Interviewer: The target is a bacterial carrier domain-containing protein.

Target sequence: MTAPSADILRNDVDEIIRRIRPDFKGEIKDADRLREDIGLDSLHAMELLSAVTEKYELDVDIEEVQEVKTVGDVVNFLTTTMG

Starting binder sequence: SRLRREERRRERRILREELRELRREKREFRREVRRRRAAEGGPPPPEDEAERDARVFRAFFRRYSGIQRRLRQVQ

All structures and effects on binding described here are computed predictions, not laboratory measurements.

What does Y64N do to the binder?

Designer: Tyr64, on the binder's second helix, rests against the target's Thr53 and Glu54 and hydrogen bonds to the Thr53 backbone. With asparagine, predicted affinity falls, so the starting design remains the parent sequence. Asn64 only grazes target Asp59, and binder Lys26 loses its salt bridge to target Glu54. Asparagine is probably too short to replace the ring.

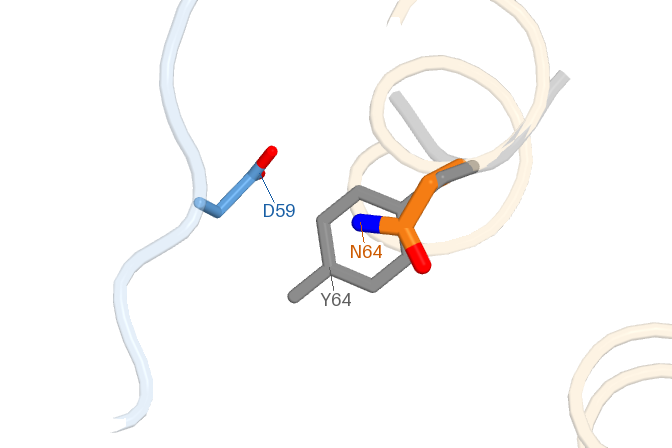
Y64N near target Asp59, with the old binder laid onto the new pose, the old side chain gray, the new one orange and target residues blue. Each close-up shows one of several predicted models, with close polar atoms joined by dashes; the text follows the consensus of the predictions, so the two can differ.

Interviewer: What about R30L, on the first helix?

Designer: Arg30 makes only glancing contact with target Glu47. The modelled interaction is essentially unchanged, and the substitution is not kept. Leu30 does settle against target Leu43 and Glu47, but that brings no evident gain.

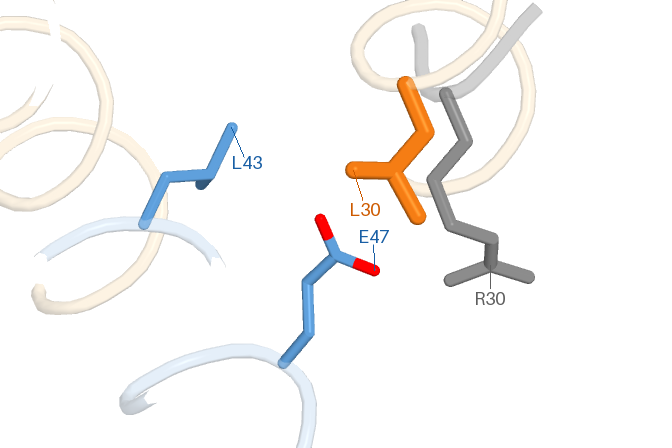
R30L with target Leu43 and Glu47.

Interviewer: And F61Y?

Designer: Phe61, on the second helix, sits in a largely hydrophobic patch formed by target Met46, Leu49, Thr53, Val60 and Ile62. Tyrosine comes out ahead in the prediction and enters the parent sequence. It occupies the same patch and hydrogen bonds to the backbone of target Val60. That polar anchor probably outweighs the contacts lost elsewhere, including those between binder Tyr64 and target Thr53.

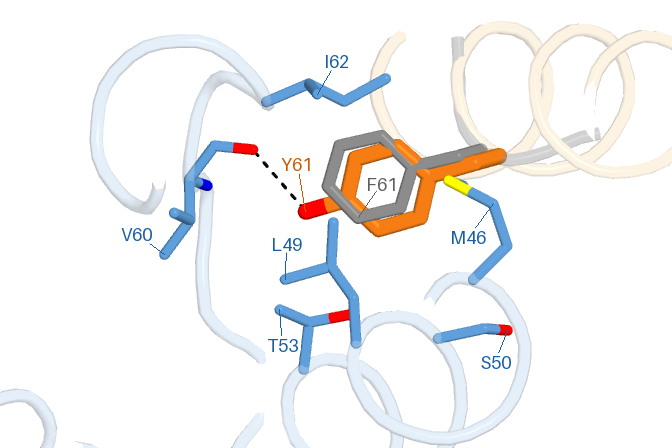
F61Y among target Met46, Leu49, Ser50, Thr53, Val60 and Ile62.

Interviewer: How does R72Y fare?

Designer: Arg72, near the binder's C-terminus, now just brushes target Glu57 and Asp59. Predicted affinity holds about level, so arginine stays. Tyr72 finds no lasting contact, which suggests this position contributes little.

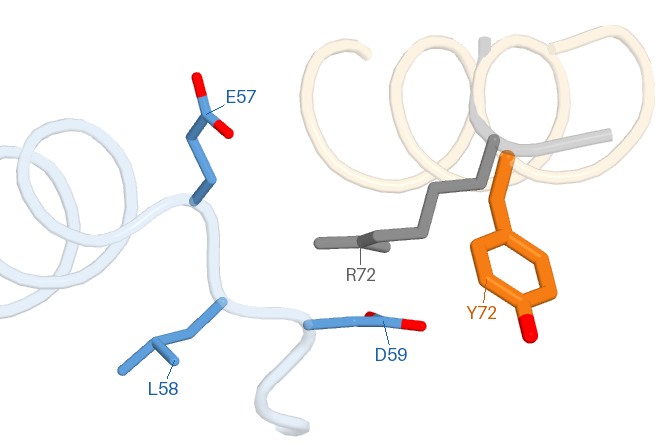
R72Y with target Glu57, Leu58 and Asp59.

Interviewer: What happens with Y61M?

Designer: Tyr61 fills the hydrophobic patch and bonds to the target's Val60 backbone. The modelled interaction gets weaker, and tyrosine is retained. Met61 touches much of the same surface and even reaches target Val65, but it lacks the ring and hydroxyl. Hydrophobic contact alone seems to be less useful here.

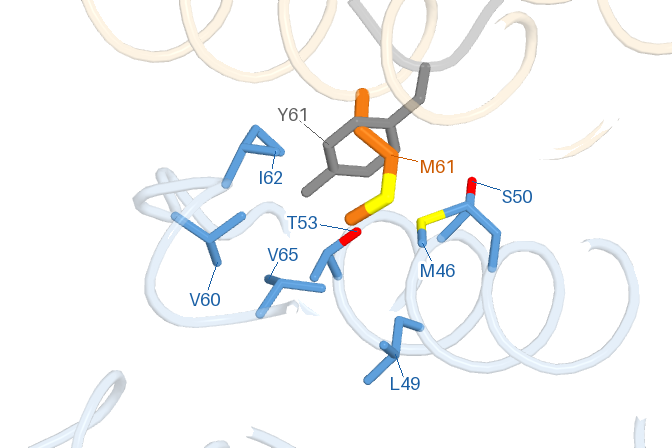
Y61M among target Met46, Leu49, Val60, Ile62 and Val65.

Interviewer: What about K26T+F29L+R37K, all on the first helix?

Designer: Lys26 hydrogen bonds to target Ser50 and pairs with Glu54, Phe29 skims target Leu43, and Arg37 forms a salt bridge with target Asp41. This variant comes out far behind in the prediction and is dropped. The binder shifts, bringing Thr26 onto target Met46 and Leu29 onto Leu43, while Lys37 has no stable partner. The lost salt bridges are a plausible cause, though no single substitution can be blamed.

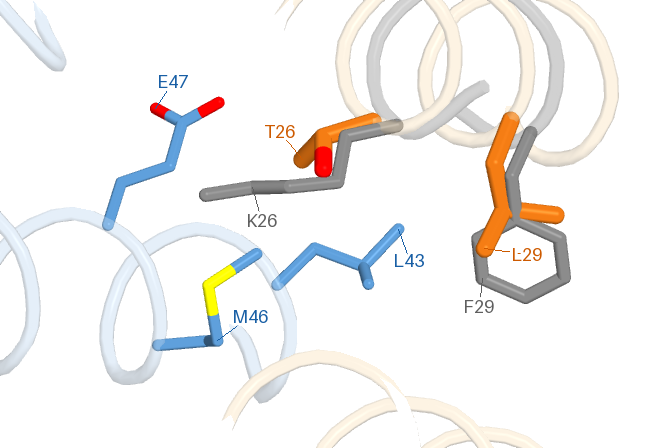
K26T and F29L with target Leu43, Met46 and Glu47, the old binder laid onto the new pose.

Interviewer: And K26Y by itself?

Designer: It replaces the lysine that links to target Ser50 and Glu54. Predicted affinity falls sharply, so Lys26 stays. The binder can no longer be placed reliably, leaving no new contacts to interpret. A flexible, positive side chain may matter beside this acidic part of the target.

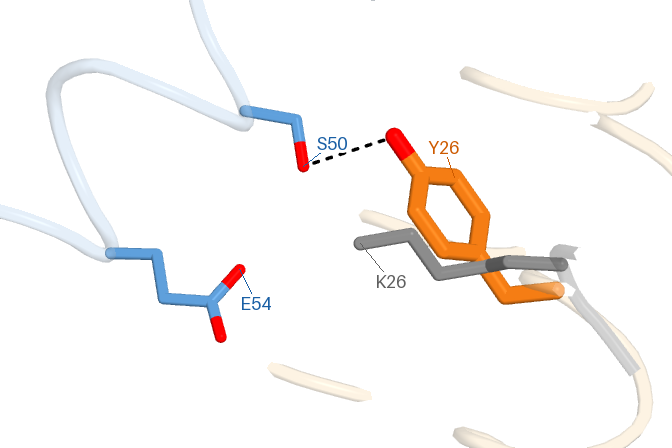
K26Y with target Ser50 and Glu54.

Interviewer: What does E47G do?

Designer: The binder's own Glu47, early in the second helix, forms a salt bridge with target Arg35 and a hydrogen bond with Ser42. The prediction is roughly a tie, and the parent sequence stands. Gly47 keeps neither bond, while binder Tyr64 regains its hold on target Thr53. Either the glutamate's bonds are worth little, or small adjustments elsewhere compensate.

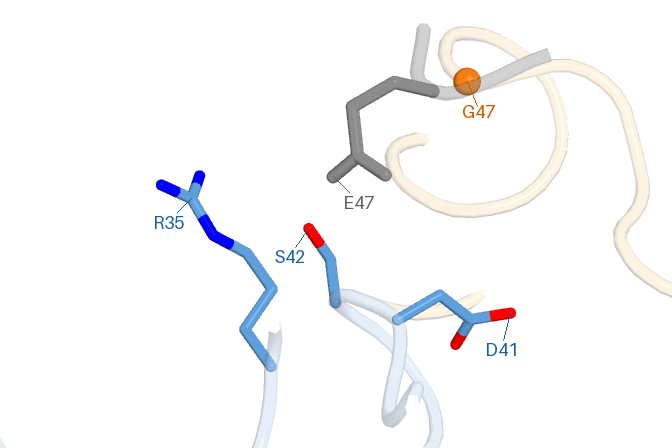
E47G with target Arg35, Asp41 and Ser42.

Interviewer: How about A50L, a turn further along?

Designer: Ala50 lies against target Asp41. Leucine makes the modelled interaction weaker and is not kept. It touches target Asp41 and Leu43, while binder Glu47 loses its bonds to target Arg35 and Ser42. Since those bonds appear dispensable, the likelier problem is hydrophobic bulk crowding a charged aspartate.

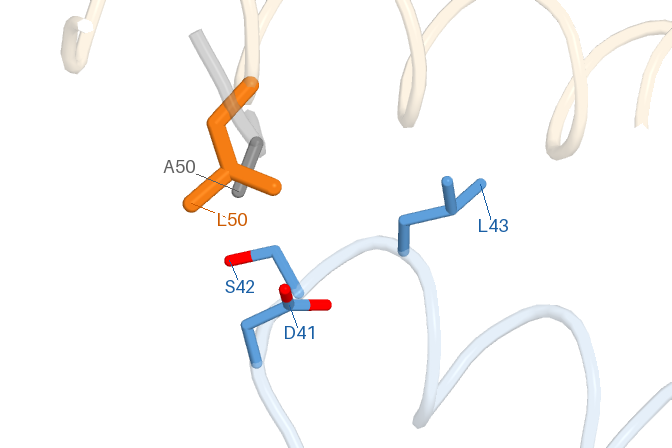
A50L with target Asp41, Ser42 and Leu43.

Interviewer: What comes of R37I?

Designer: Arg37 supplies the salt bridge to target Asp41. Predicted affinity falls a long way, and arginine stays. Ile37 has no persistent contact with the target. A short, nonpolar side chain cannot pair with the aspartate, and a new salt bridge from binder Arg62 to target Glu63 apparently fails to compensate.

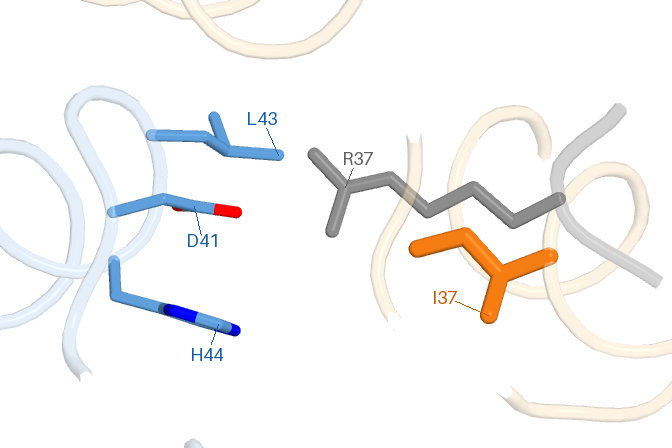
R37I with target Asp41, Leu43 and His44.

Interviewer: And R37S?

Designer: The starting point is again arginine paired with target Asp41. Serine comes out behind in the prediction, though less severely than isoleucine, and is also discarded. Ser37 likewise makes no steady contact, so both results point to the salt bridge. The contacts do not explain why isoleucine costs more.

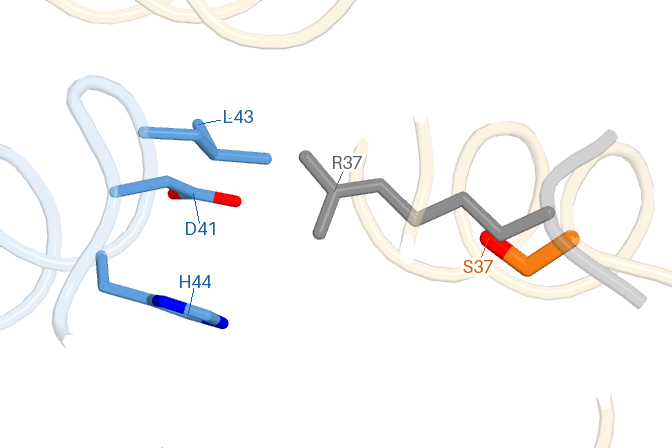
R37S with target Asp41, Leu43 and His44.

Interviewer: What does A50L+E51I+A54I do?

Designer: On the second helix, Ala50 meets target Asp41, Ala54 meets Ser42, and Glu51 lightly touches that same serine. The modelled interaction gets much weaker, so none is carried forward. The binder adopts a different pose, with Leu50 on target Ile62, Ile51 grazing it, and Ile54 on target Met46 and Val60. Possibly the original close fit has no room for this much bulk.

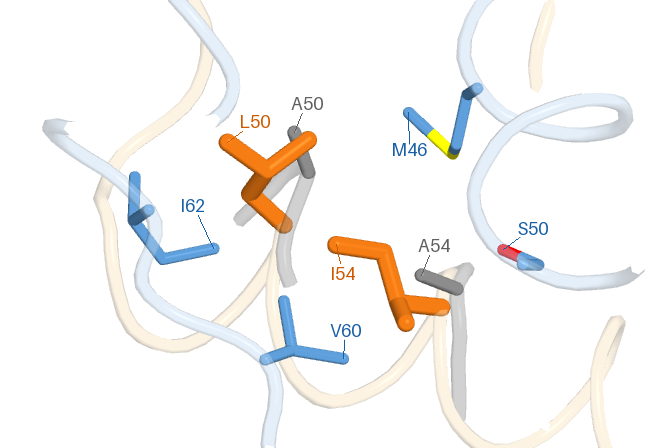
A54I and A50L with target Met46, Ser50, Val60 and Ile62, the old binder laid onto the new pose.

Interviewer: How does R58A fare?

Designer: Arg58, midway along the second helix, leans on target Met46 and Ile62. Predicted affinity rises, and R58A joins F61Y in the parent sequence. Ala58 touches only target Met46, so added contact is not the explanation. It may help to remove a long, charged side chain from the edge of a hydrophobic patch.

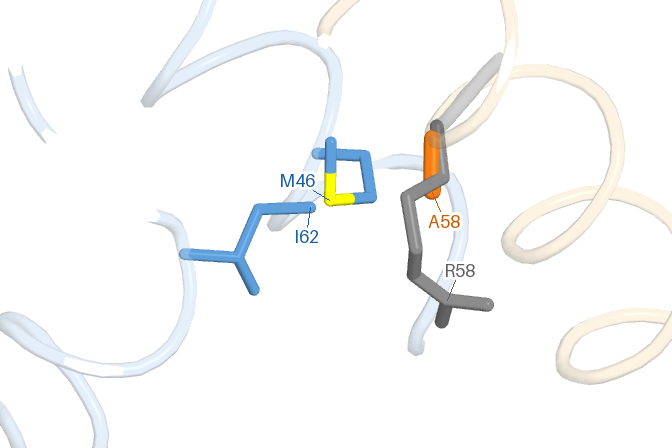
R58A with target Met46 and Ile62.

Interviewer: What about Q68Y?

Designer: Gln68, further along that helix, has no regular partner on the target. The variant comes out behind in the prediction and is set aside. Tyr68 only just reaches target Glu57, so the large ring may be left mostly exposed, though the contacts give no clear reason for the loss.

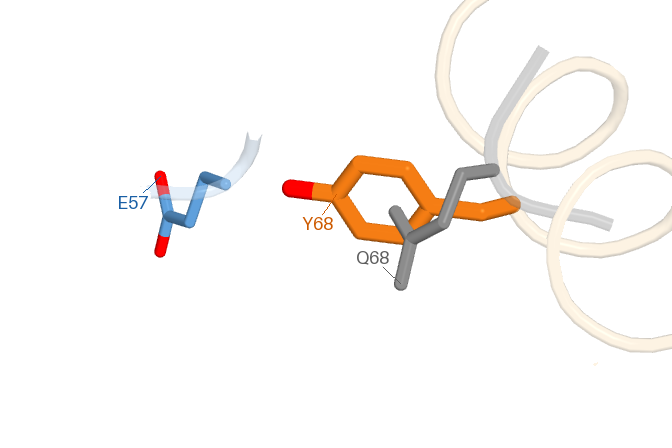
Q68Y with target Glu57.

Interviewer: And E47T+A50H+Y64K?

Designer: Binder Glu47 bonds to target Arg35 and Ser42, Ala50 touches target Asp41, and Tyr64 rests on target Glu54. Predicted affinity falls steeply, leaving the parent sequence as it is. Thr47 loses contact, His50 hydrogen bonds to target Asp41 and touches Leu43, and Lys64 hydrogen bonds to target Ser50. Binder Lys26 also loses its salt bridge. That loss or the bulk at position 50 could outweigh the new bonds, but the effects cannot be separated.

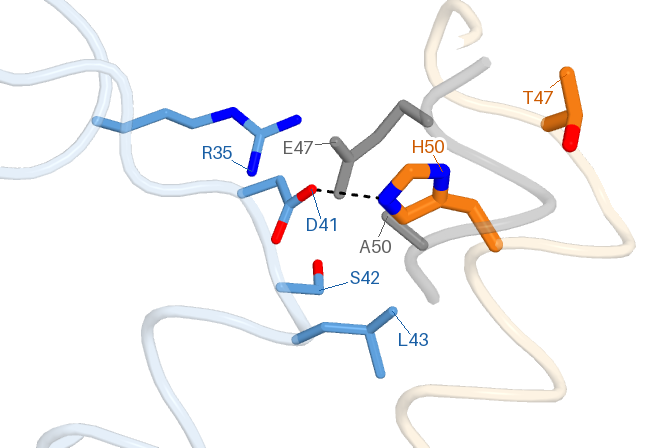
A50H and E47T with target Arg35, Asp41, Ser42 and Leu43.

Interviewer: What happens with R30L+Y64Q+Q68Y?

Designer: Arg30 brushes target Glu47, Tyr64 rests on target Glu54, and Gln68 has no steady partner. The modelled interaction gets stronger, and all three enter the parent sequence. Leu30 lies against target Leu43 and Glu47. Gln64 hydrogen bonds to target Thr53 and to the side chain and backbone of Ser50. Tyr68 now spreads over target Glu54, Glu57 and Leu58, while binder Arg16 and Arg23 gain salt bridges to target Glu57 and Glu54, respectively.

Alone, R30L is neutral and Q68Y is unfavorable. Perhaps replacing the ring at 64 lets Tyr68 settle in, but Y64Q never appears alone, so the credit belongs to the combination.

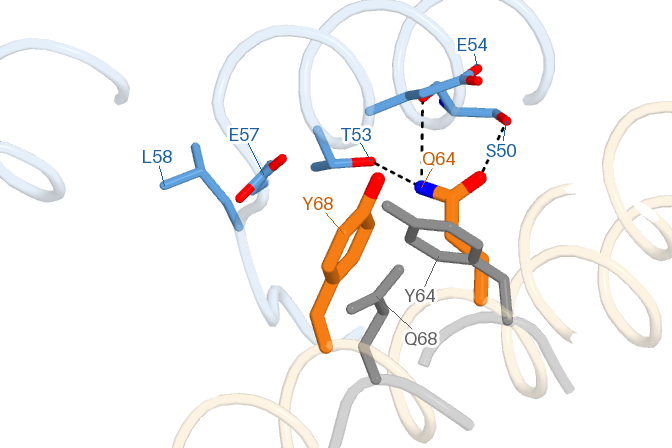
Y64Q and Q68Y with target Ser50, Thr53, Glu54, Glu57 and Leu58.

Interviewer: How about E17R+E51D+S65T?

Designer: Glu17 has no stable target contact, Glu51 skims target Ser42, and Ser65 hydrogen bonds to target Asp59. Predicted affinity hardly moves, and the variant is not adopted. Arg17 stays unengaged, Asp51 hydrogen bonds to target Ser42 as binder Glu47 lets go of it, and Thr65 touches target Asp59 without the hydrogen bond. The gains and losses seem to cancel.

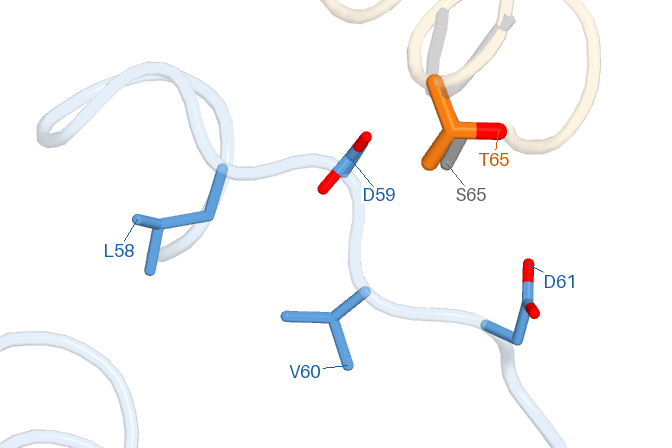
S65T with target Leu58, Asp59, Val60 and Asp61.

Interviewer: What does E47R do?

Designer: It reverses the charge of the binder glutamate that bonds to target Arg35 and Ser42. The modelled interaction stays about the same, and glutamate is retained. Arg47 sits near the positive charge of target Arg35 with no evident penalty. Together with the glycine result, this suggests that the salt bridge here contributes little.

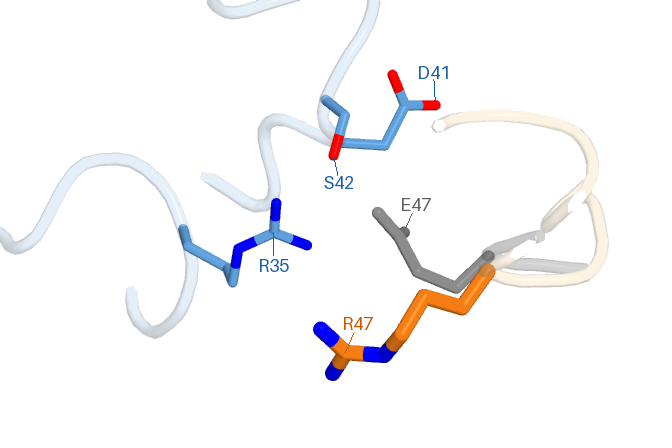
E47R with target Arg35, Asp41 and Ser42.

Interviewer: Which design is best overall?

Designer: The one carrying R30L+R58A+F61Y+Y64Q+Q68Y, which comes out far ahead of the start in the prediction and has a confidently modelled interface.

Its sequence is: SRLRREERRRERRILREELRELRREKREFLREVRRRRAAEGGPPPPEDEAERDARVFAAFYRRQSGIYRRLRQVQ

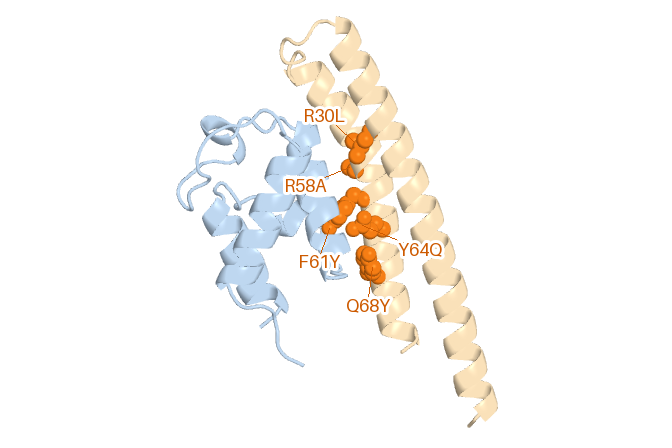
The whole final complex, with the target pale blue, the binder pale orange and the side chains that differ from the start as orange spheres.

Interviewer: So what does this target want from a binder?

Designer: The predictions favor a hydrophobic center flanked by positive charges. At binder position 61 they prefer tyrosine, which fills the target patch around Met46, Leu49 and Ile62 and bonds to the Val60 backbone. Binder Phe57, Val33 and Leu30 cover target Leu43, although none is shown to be essential. Lys26 and Arg37 appear to be the key charged anchors, with long, positive side chains reaching target Glu54 and Asp41.

They also favor alanine over arginine at binder position 58, and a hydrogen-bonding glutamine at 64 together with tyrosine at 68 and leucine at 30. Binder positions 47 and 72 look tolerant. What they disfavor is replacing either charged anchor, losing the ring at 61, shortening 64 to asparagine, adding Tyr68 alone, or putting bulk at position 50, by itself or along with larger hydrophobic residues at 51 and 54.